Designing a minibinder against a dehydratase

The target is a dehydratase from Alphaproteobacteria, or possibly one domain of it. The site is a largely helical surface, with aromatic residues such as F29, W33 and W66 beside A62, V63 and L65, and the charged K32, D34 and R70 nearby.

Target sequence: MRYFDDFDVGEEWPIDAAYEMTEEEIVAFAAKWDPQPFHINKEAASQSVYGTLTACGTHIQAVVLWLASRLPHETAVIGALGYDEVRFHRAAKLGDTLTLTIECIEKRPSGSKPDRGIVKNRHILANQDGETVFTQTTTLLIKRKV

Starting binder, 72 residues: GIEDIELDFDDFTDDPFEVEEAMPMGDDMILLKLRDEKGNYYLALSPYTEEDGVIKAKPPKYMMPLDPSEHQ

Co-folded model of the target and the binder:
Amino acid sequence: MRYFDDFDVGEEWPIDAAYEMTEEEIVAFAAKWDPQPFHINKEAASQSVYGTLTACGTHIQAVVLWLASRLPHETAVIGALGYDEVRFHRAAKLGDTLTLTIECIEKRPSGSKPDRGIVKNRHILANQDGETVFTQTTTLLIKRKV
Amino acid sequence: GIEDIELDFDDFTDDPFEVEEAMPMGDDMILLKLRDEKGNYYLALSPYTEEDGVIKAKPPKYMMPLDPSEHQ
Repeated sequence: MRYFDDFDVGEEWPIDAAYEMTEEEIVAFAAKWDPQPFHINKEAASQSVYGTLTACGTHIQAVVLWLASRLPHETAVIGALGYDEVRFHRAAKLGDTLTLTIECIEKRPSGSKPDRGIVKNRHILANQDGETVFTQTTTLLIKRKV
Repeated sequence: GIEDIELDFDDFTDDPFEVEEAMPMGDDMILLKLRDEKGNYYLALSPYTEEDGVIKAKPPKYMMPLDPSEHQ
């Protein structure tokens, strides 16, 4: 169990798991969430600026959640306070392998309650070439070990 | 269908949610689009079990707010 005091600003937690972008999952997500031709049809995608099928934005966000669920330690989270700075930097393409790194970028004790603190983490989703696909910042309320 | 999904969230939250969309993700999770009483949307990834054709979605570890202007 990770408590507030176990976080250090600048510490990175690479997730020891990967998500493979398959045609089946790209098309299934896009058909439900963002049915653009370049997310659904391989021929249309081959003529797009990316030259192949790409994942829709909701699919990329779901991959972040899926990879985050593979964290080896549980964190004593009281609640999520917010999500900020959501950015799609690069397309996720058919055949890409995606990995997630979580970085602690800020921590501070709660001003009103001594048994908890606030941790701000950056989520960085990258492809197999180490190129950033998606980033966001999360703000968590985490128990202190008292 | 969506009607065959029950949210087993009692130990996670007292807040009611409606399931707007759902789909399997990987072999072990179900992705949910949830709507709260205020009309806010969330993306949640939940473990699940299936009993008698009903999917019982367990509490998610994470819920991500959805921006209504981006993927409505």

The binder meets this site with its second, third and fourth strands and the loop that follows them. None of these binders has been made or tested, and all structures and binding effects are computed.

1. The first mutant changes M to F at position 25 and M to G at position 29. Binder M25, on the second strand, lies against target Y19, F29, A62, V63 and W66, while M29 only grazes the target. The mutant ranks far better and becomes the best design so far. F25 keeps the methionine's partners and adds target H59, and G29 makes no lasting contact. A rigid ring probably fills this aromatic pocket more fully, though the glycine may contribute.

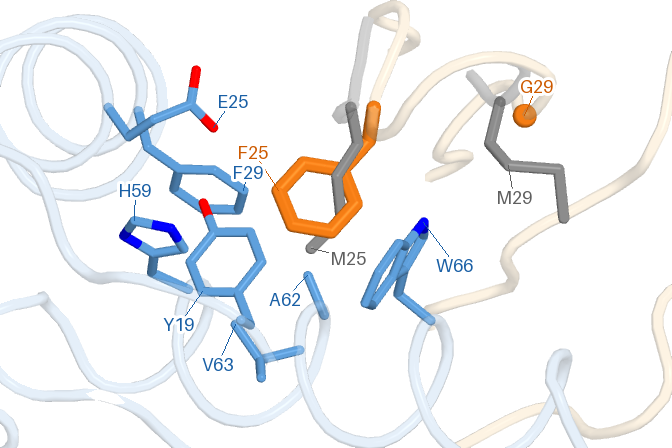
M to F at position 25 and M to G at position 29 near target Y19, F29, H59 and W66, with old side chains gray, new ones orange and target residues blue. Only one of the repeated predictions is pictured each time, with dashes for its possible hydrogen bonds; some don't hold up in repeat predictions, and the text doesn't count them.

2. Next come F to I at position 25, the pocket residue, and G to F at position 26, a loop residue that brushes target W66. Predicted binding is far weaker, and both mutations are dropped. I25 touches only target F29, while F26 takes over Y19, F29, A62 and W66. A ring supplied from the neighboring position seems a poor substitute.

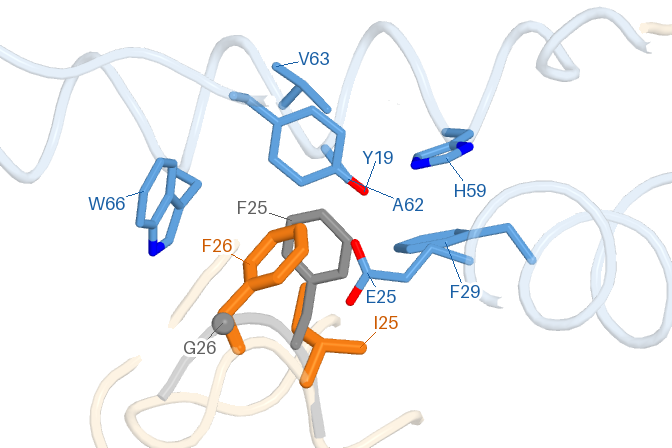
F to I at position 25 and G to F at position 26, with target Y19, F29, A62 and W66.

3. This mutant combines P to E at position 16, P to K at position 24, Y to T at position 62 and L to F at position 66. Neither proline has a steady contact, Y62 rests on target A68, H123 and L140, and L66 skims Q61. It is a better predicted binder, and all four mutations carry forward. E16 and K24 stay off the target and T62 hardly touches it, but F66 settles against target W33 and T58. Binder D28, K61 and H71 gain polar contacts with target W66, E74 and D34, respectively. The new ring plausibly helps, though its share cannot be separated.

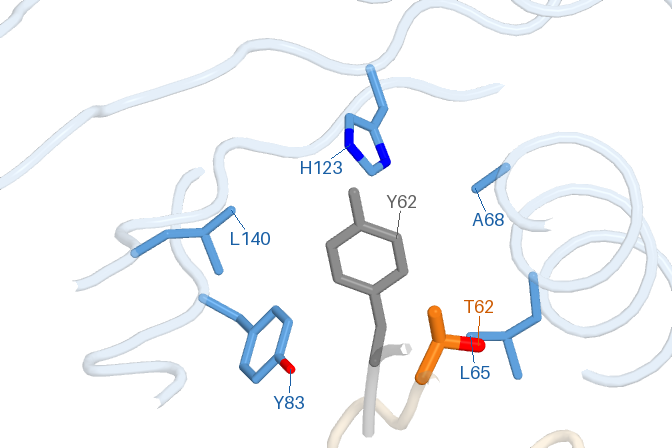
Y to T at position 62, with target L65, A68, H123 and L140.

4. The mutations are E to Q at position 21, F to R at position 25, K to E at position 33 and L to I at position 43. Binder E21 forms a salt bridge with target K32, F25 fills the pocket, K33 leans on W33, and L43 covers W33, T58, Q61, A62 and L65. The mutant ranks far worse and is discarded. It has no reliable modelled pose, but putting a charge in a nonpolar pocket is a likely cost.

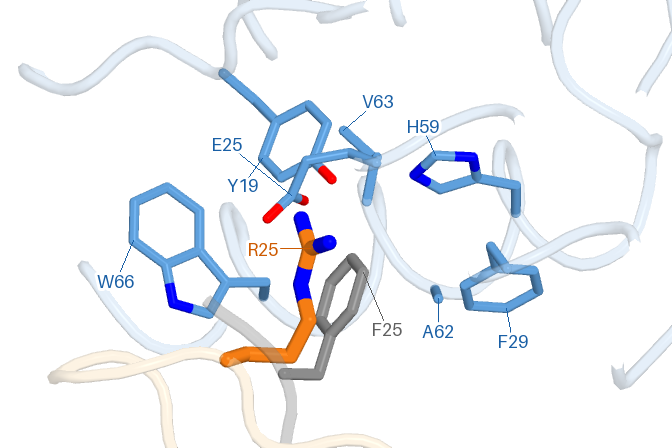
F to R at position 25, overlaid on the earlier design's pose, with target Y19, F29 and W66.

5. F to V at position 25 is paired with L to F at position 31. Beside the pocket residue, L31 on the third strand touches target F29, W33 and A62. The result is a much poorer predicted binder, which is set aside. Its placement is uncertain; valine may underfill the pocket, and phenylalanine may crowd the leucine's space.

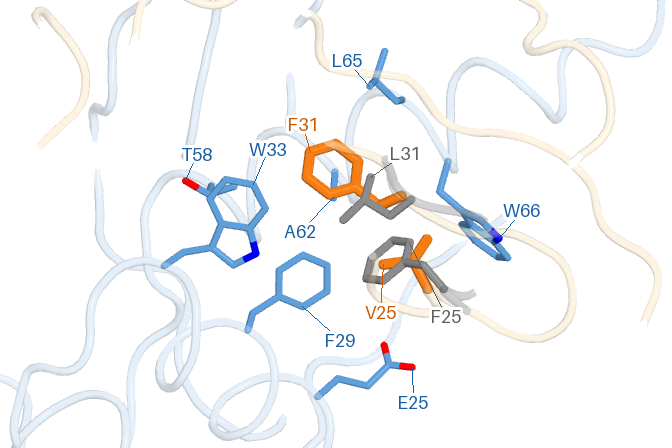
F to V at position 25 and L to F at position 31, with target F29, W33 and A62.

6. Two acids change: E to W at position 21 and D to Y at position 28. E21 pairs with target K32, while D28 pairs with R70 and hydrogen-bonds to W66. Predicted binding is much weaker, so both acids stay. W21 lies on target K32 and W33, and Y28 on Y19 and W66. Both salt bridges vanish and binder F25 loses H59 and W66, suggesting that the added bulk disturbs the pocket.

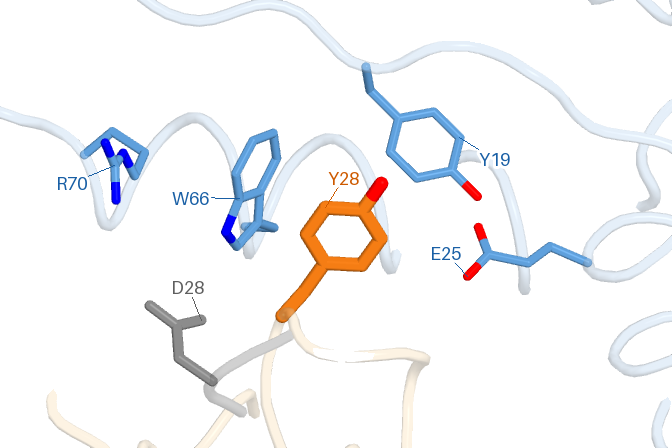
D to Y at position 28, with target Y19, W66 and R70.

7. In the late loop, M goes to W at position 64 and H to R at position 71. M64 contacts target Q61, V64 and L65, and H71 hydrogen-bonds to D34. This mutant ranks worse and is not kept. W64 reaches target Y83, H123 and Q136, and R71 forms a salt bridge with D34. However, binder M63 loses its backbone bond to Y83 and F66 leaves W33, so the larger residues may displace the loop.

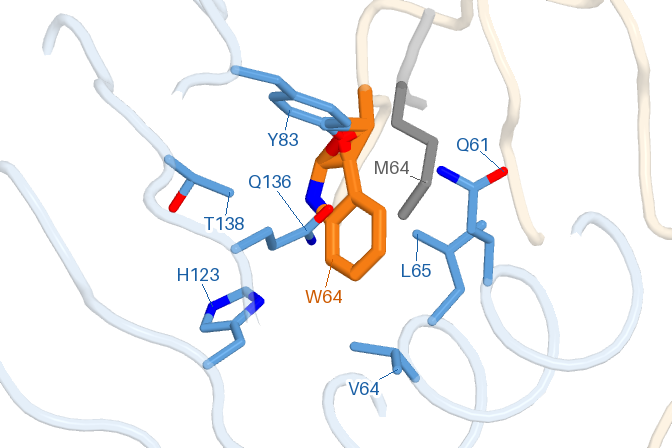
M to W at position 64, with target L65, Y83, H123 and Q136.

8. The same loop receives F to L at position 66 and H to Y at position 71, replacing the ring on target W33 and T58 and the partner of D34. Predicted binding becomes far weaker, and neither mutation stays. L66 merely brushes target Q61, Y71 lies on F88 instead of D34, and binder Q72 loses F88. The loop appears to give up useful anchors.

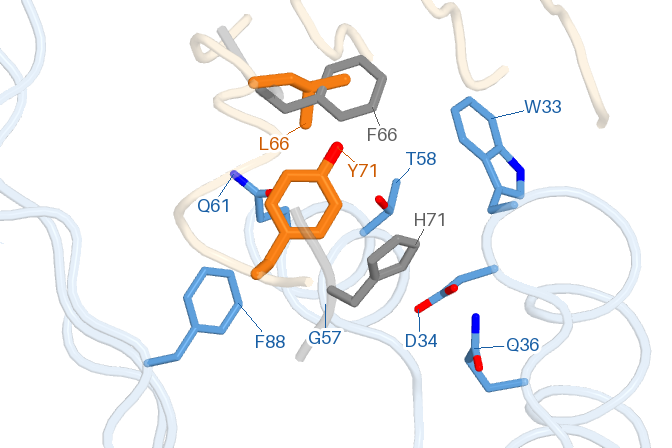
H to Y at position 71 and F to L at position 66, with target W33, D34, T58 and F88.

9. Here the mutations are F to Y at position 25, in the pocket, and L to N at position 43, which sits on the fourth strand against target A62, L65 and their neighbors. The mutant ranks far worse and is rejected. No dependable pose emerges. Each mutation puts a polar group into a largely nonpolar contact, and either could be responsible.

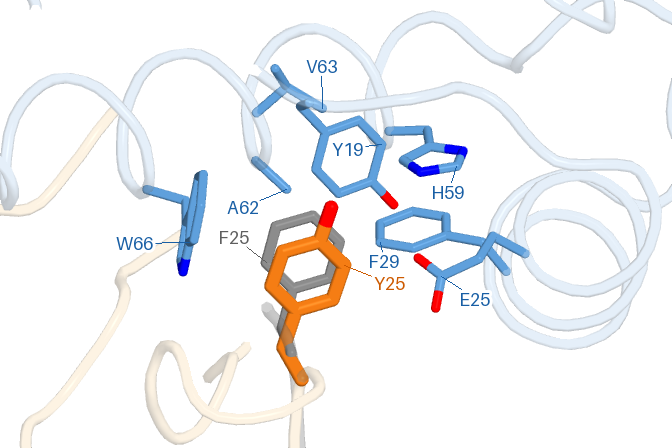
F to Y at position 25, overlaid on the earlier design's pose, with target F29, H59 and V63.

10. E to P at position 21 comes with M to Q at position 63. E21 pairs with target K32, and the backbone of M63 hydrogen-bonds to Y83. This poorer predicted binder is left behind. P21 has no stable contact and Q63 just rests on Y83, while binder K61 and H71 lose their bonds to target E74 and D34. Proline, which fits strands badly, may shift the binder.

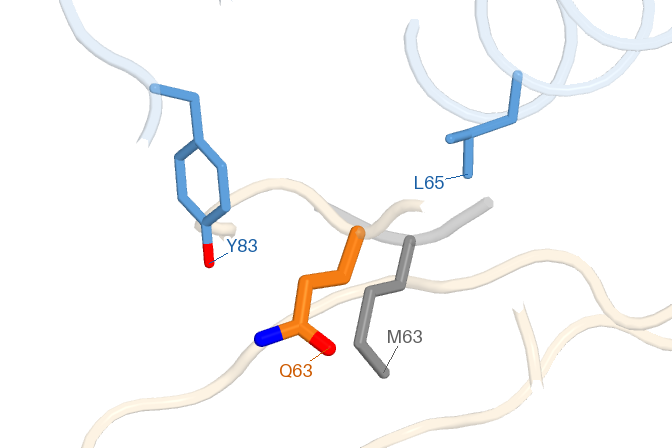
M to Q at position 63, with target L65 and Y83.

11. This mutant has M to Y at position 64, which touches target Q61, V64 and L65, and H to R at position 71, which touches D34. Predicted binding is weaker, so the best design so far stands. Y64 contacts target L65 and H123, and R71 again pairs with D34. Because mutant 7 shares the arginine, the cost could lie with it, with a ring at position 64, or with both.

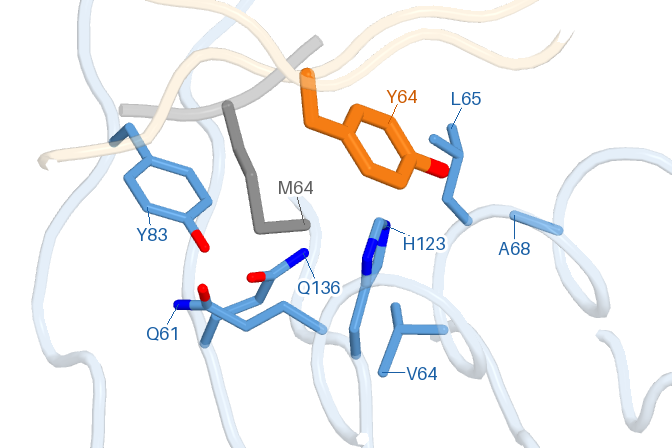
M to Y at position 64, with target Q61, V64, L65 and H123.

12. F to M at position 25 restores the original pocket residue, alongside Q to L at position 72. Q72 touches target G57 and F88, with a backbone hydrogen bond to H39. The pair ranks worse and is dropped. M25 reaches all the ring's partners except H59, and L72 retains only F88. This fits a preference for phenylalanine, although the losses at position 72 may also matter.

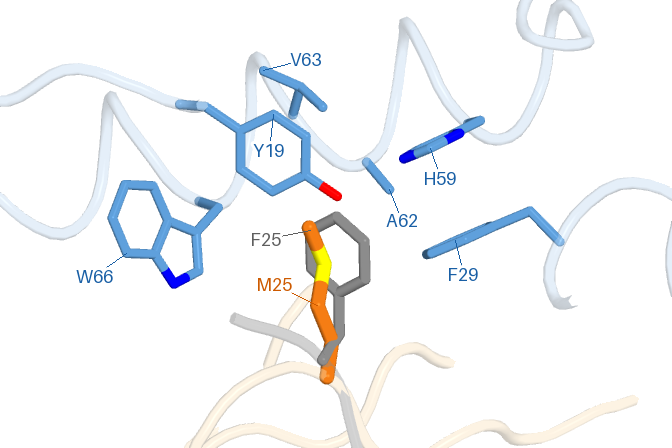
F to M at position 25, with target Y19, F29, H59 and W66.

13. The mutations are M to V at position 23, D to N at position 28, M to I at position 63 and H to Q at position 71. The old residues contact, in order, target W33, both W66 and R70, Y83, and D34. The mutant is a far poorer predicted binder and goes no further. V23 and I63 keep their partners, but N28 and Q71 only graze the target. Binder F66 also loses W33, and Q72 loses G57 and F88, so a loosened loop is one plausible cause.

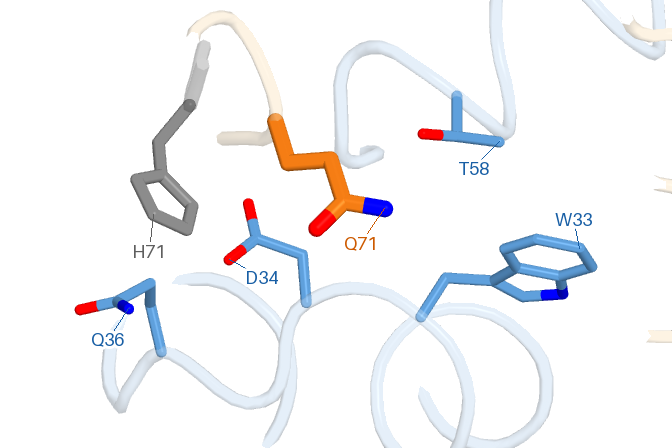
H to Q at position 71, with target W33, D34 and T58.

14. L to Y at position 31 is combined with T to V at position 62. L31 nestles against target F29, W33 and A62, whereas T62 scarcely meets L65. Predicted binding is far weaker, and both are discarded. The pose is unresolved, but as in mutant 5, a ring may be too large for position 31.

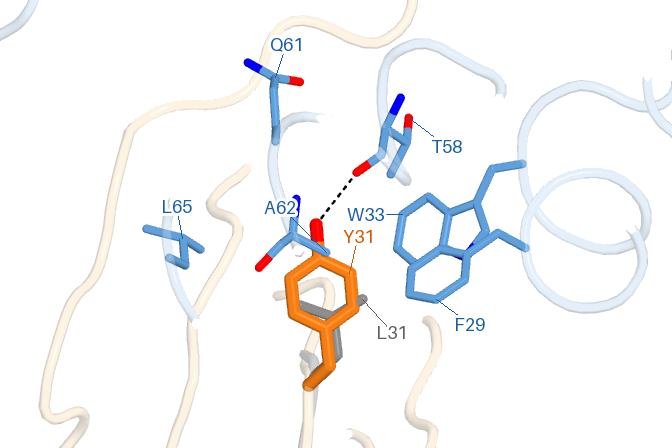
L to Y at position 31, with target F29, W33 and A62.

15. Two loop residues without steady target contacts change: F to W at position 9 and E to S at position 70. The mutant ranks better and becomes the best design so far. W9 stays off the target, and S70 barely reaches D34. Binder M23 gains target F29 and K32, while the bonds from binder D28 to W66 and M63 to Y83 disappear. The contacts do not clearly explain the gain, though removing an acid near D34 might ease repulsion.

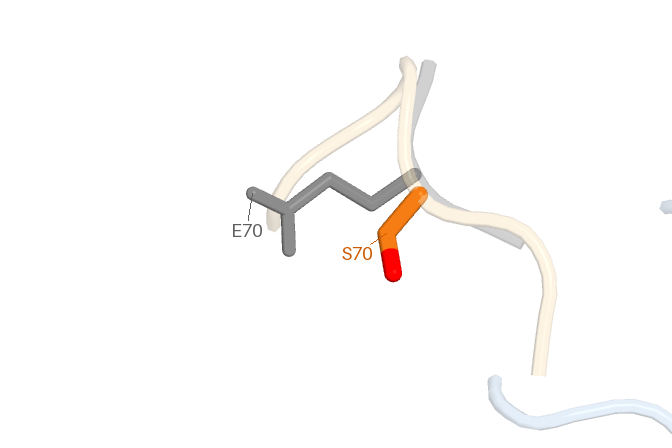
E to S at position 70, with no target residue near enough to be drawn.

16. D to S at position 28 comes with A to E at position 44. D28 forms a salt bridge with target R70, and A44 grazes L65. Predicted binding is about the same, and the mutations are not adopted. S28 and E44 only brush those same residues. The salt bridge seems dispensable, although a new backbone bond from binder T62 to target Y83 may compensate.

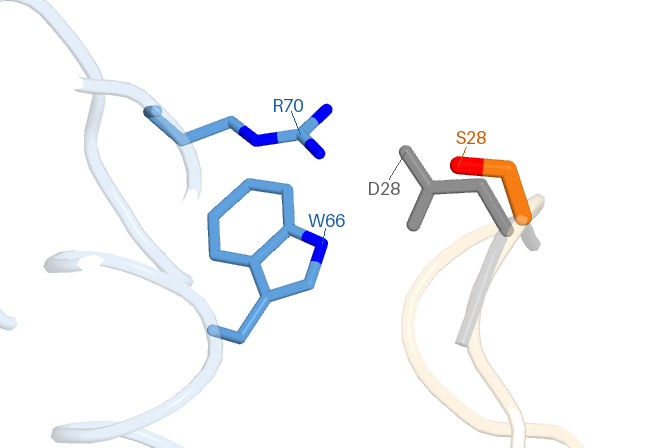
D to S at position 28, with target W66 and R70.

17. This mutant changes F to Q at position 25, in the pocket, and G to P at position 26, whose backbone now hydrogen-bonds to target W66. It ranks far worse and is not kept. It cannot be placed on the target with confidence. Glutamine probably suits the pocket poorly, and proline may distort the turn.

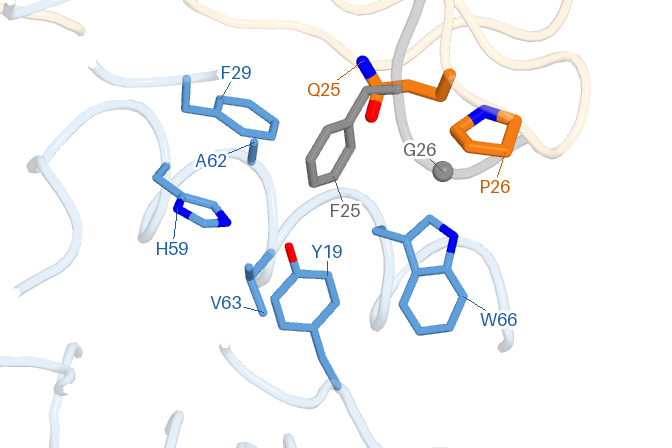
F to Q at position 25 and G to P at position 26, with target Y19, F29 and W66.

The best design overall is mutant 15, which also carries the mutations of mutants 1 and 3. It ranks far better than the start, and its interface is predicted with confidence.

Final sequence: GIEDIELDWDDFTDDEFEVEEAMKFGDDGILLKLRDEKGNYYLALSPYTEEDGVIKAKPPKTMMPFDPSSHQ

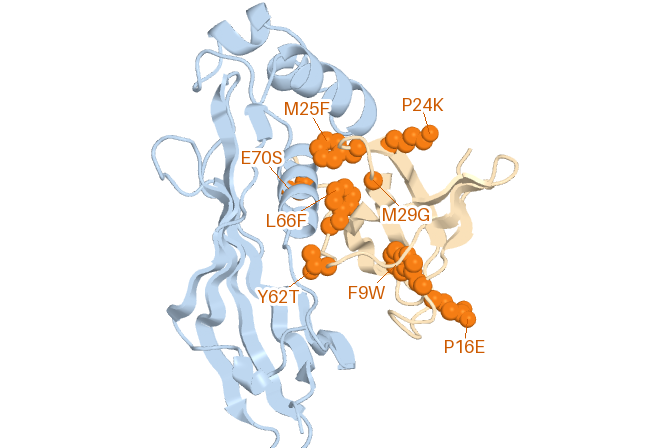
The final complex, with the target pale blue, the binder pale orange and side chains that differ from the start as orange spheres.

The predictions favor a nonpolar core on the binder's strands. Phenylalanine at position 25 fills the pocket of target Y19, F29, H59, A62, V63 and W66, with glycine beside it at position 26. Binder M23 and L31 cover target F29 and W33, and L43 and L45 extend the contact along the helix bearing Q61 and L65.

In the late loop, the predictions favor flexible methionine at position 64 against target V64 and L65, phenylalanine at 66 against T58, histidine at 71 bonded to D34, and glutamine at 72 near F88. At the rim, binder E21 pairs with target K32 and K61 with E74, while the pairing of D28 with R70 appears optional.

The changes to avoid are replacing F25 or H71, putting rings at positions 31 or 64, making position 43 polar, and placing proline at 21 or 26. Each was tried only alongside other mutations, so these cautions are inferences from the predicted pattern.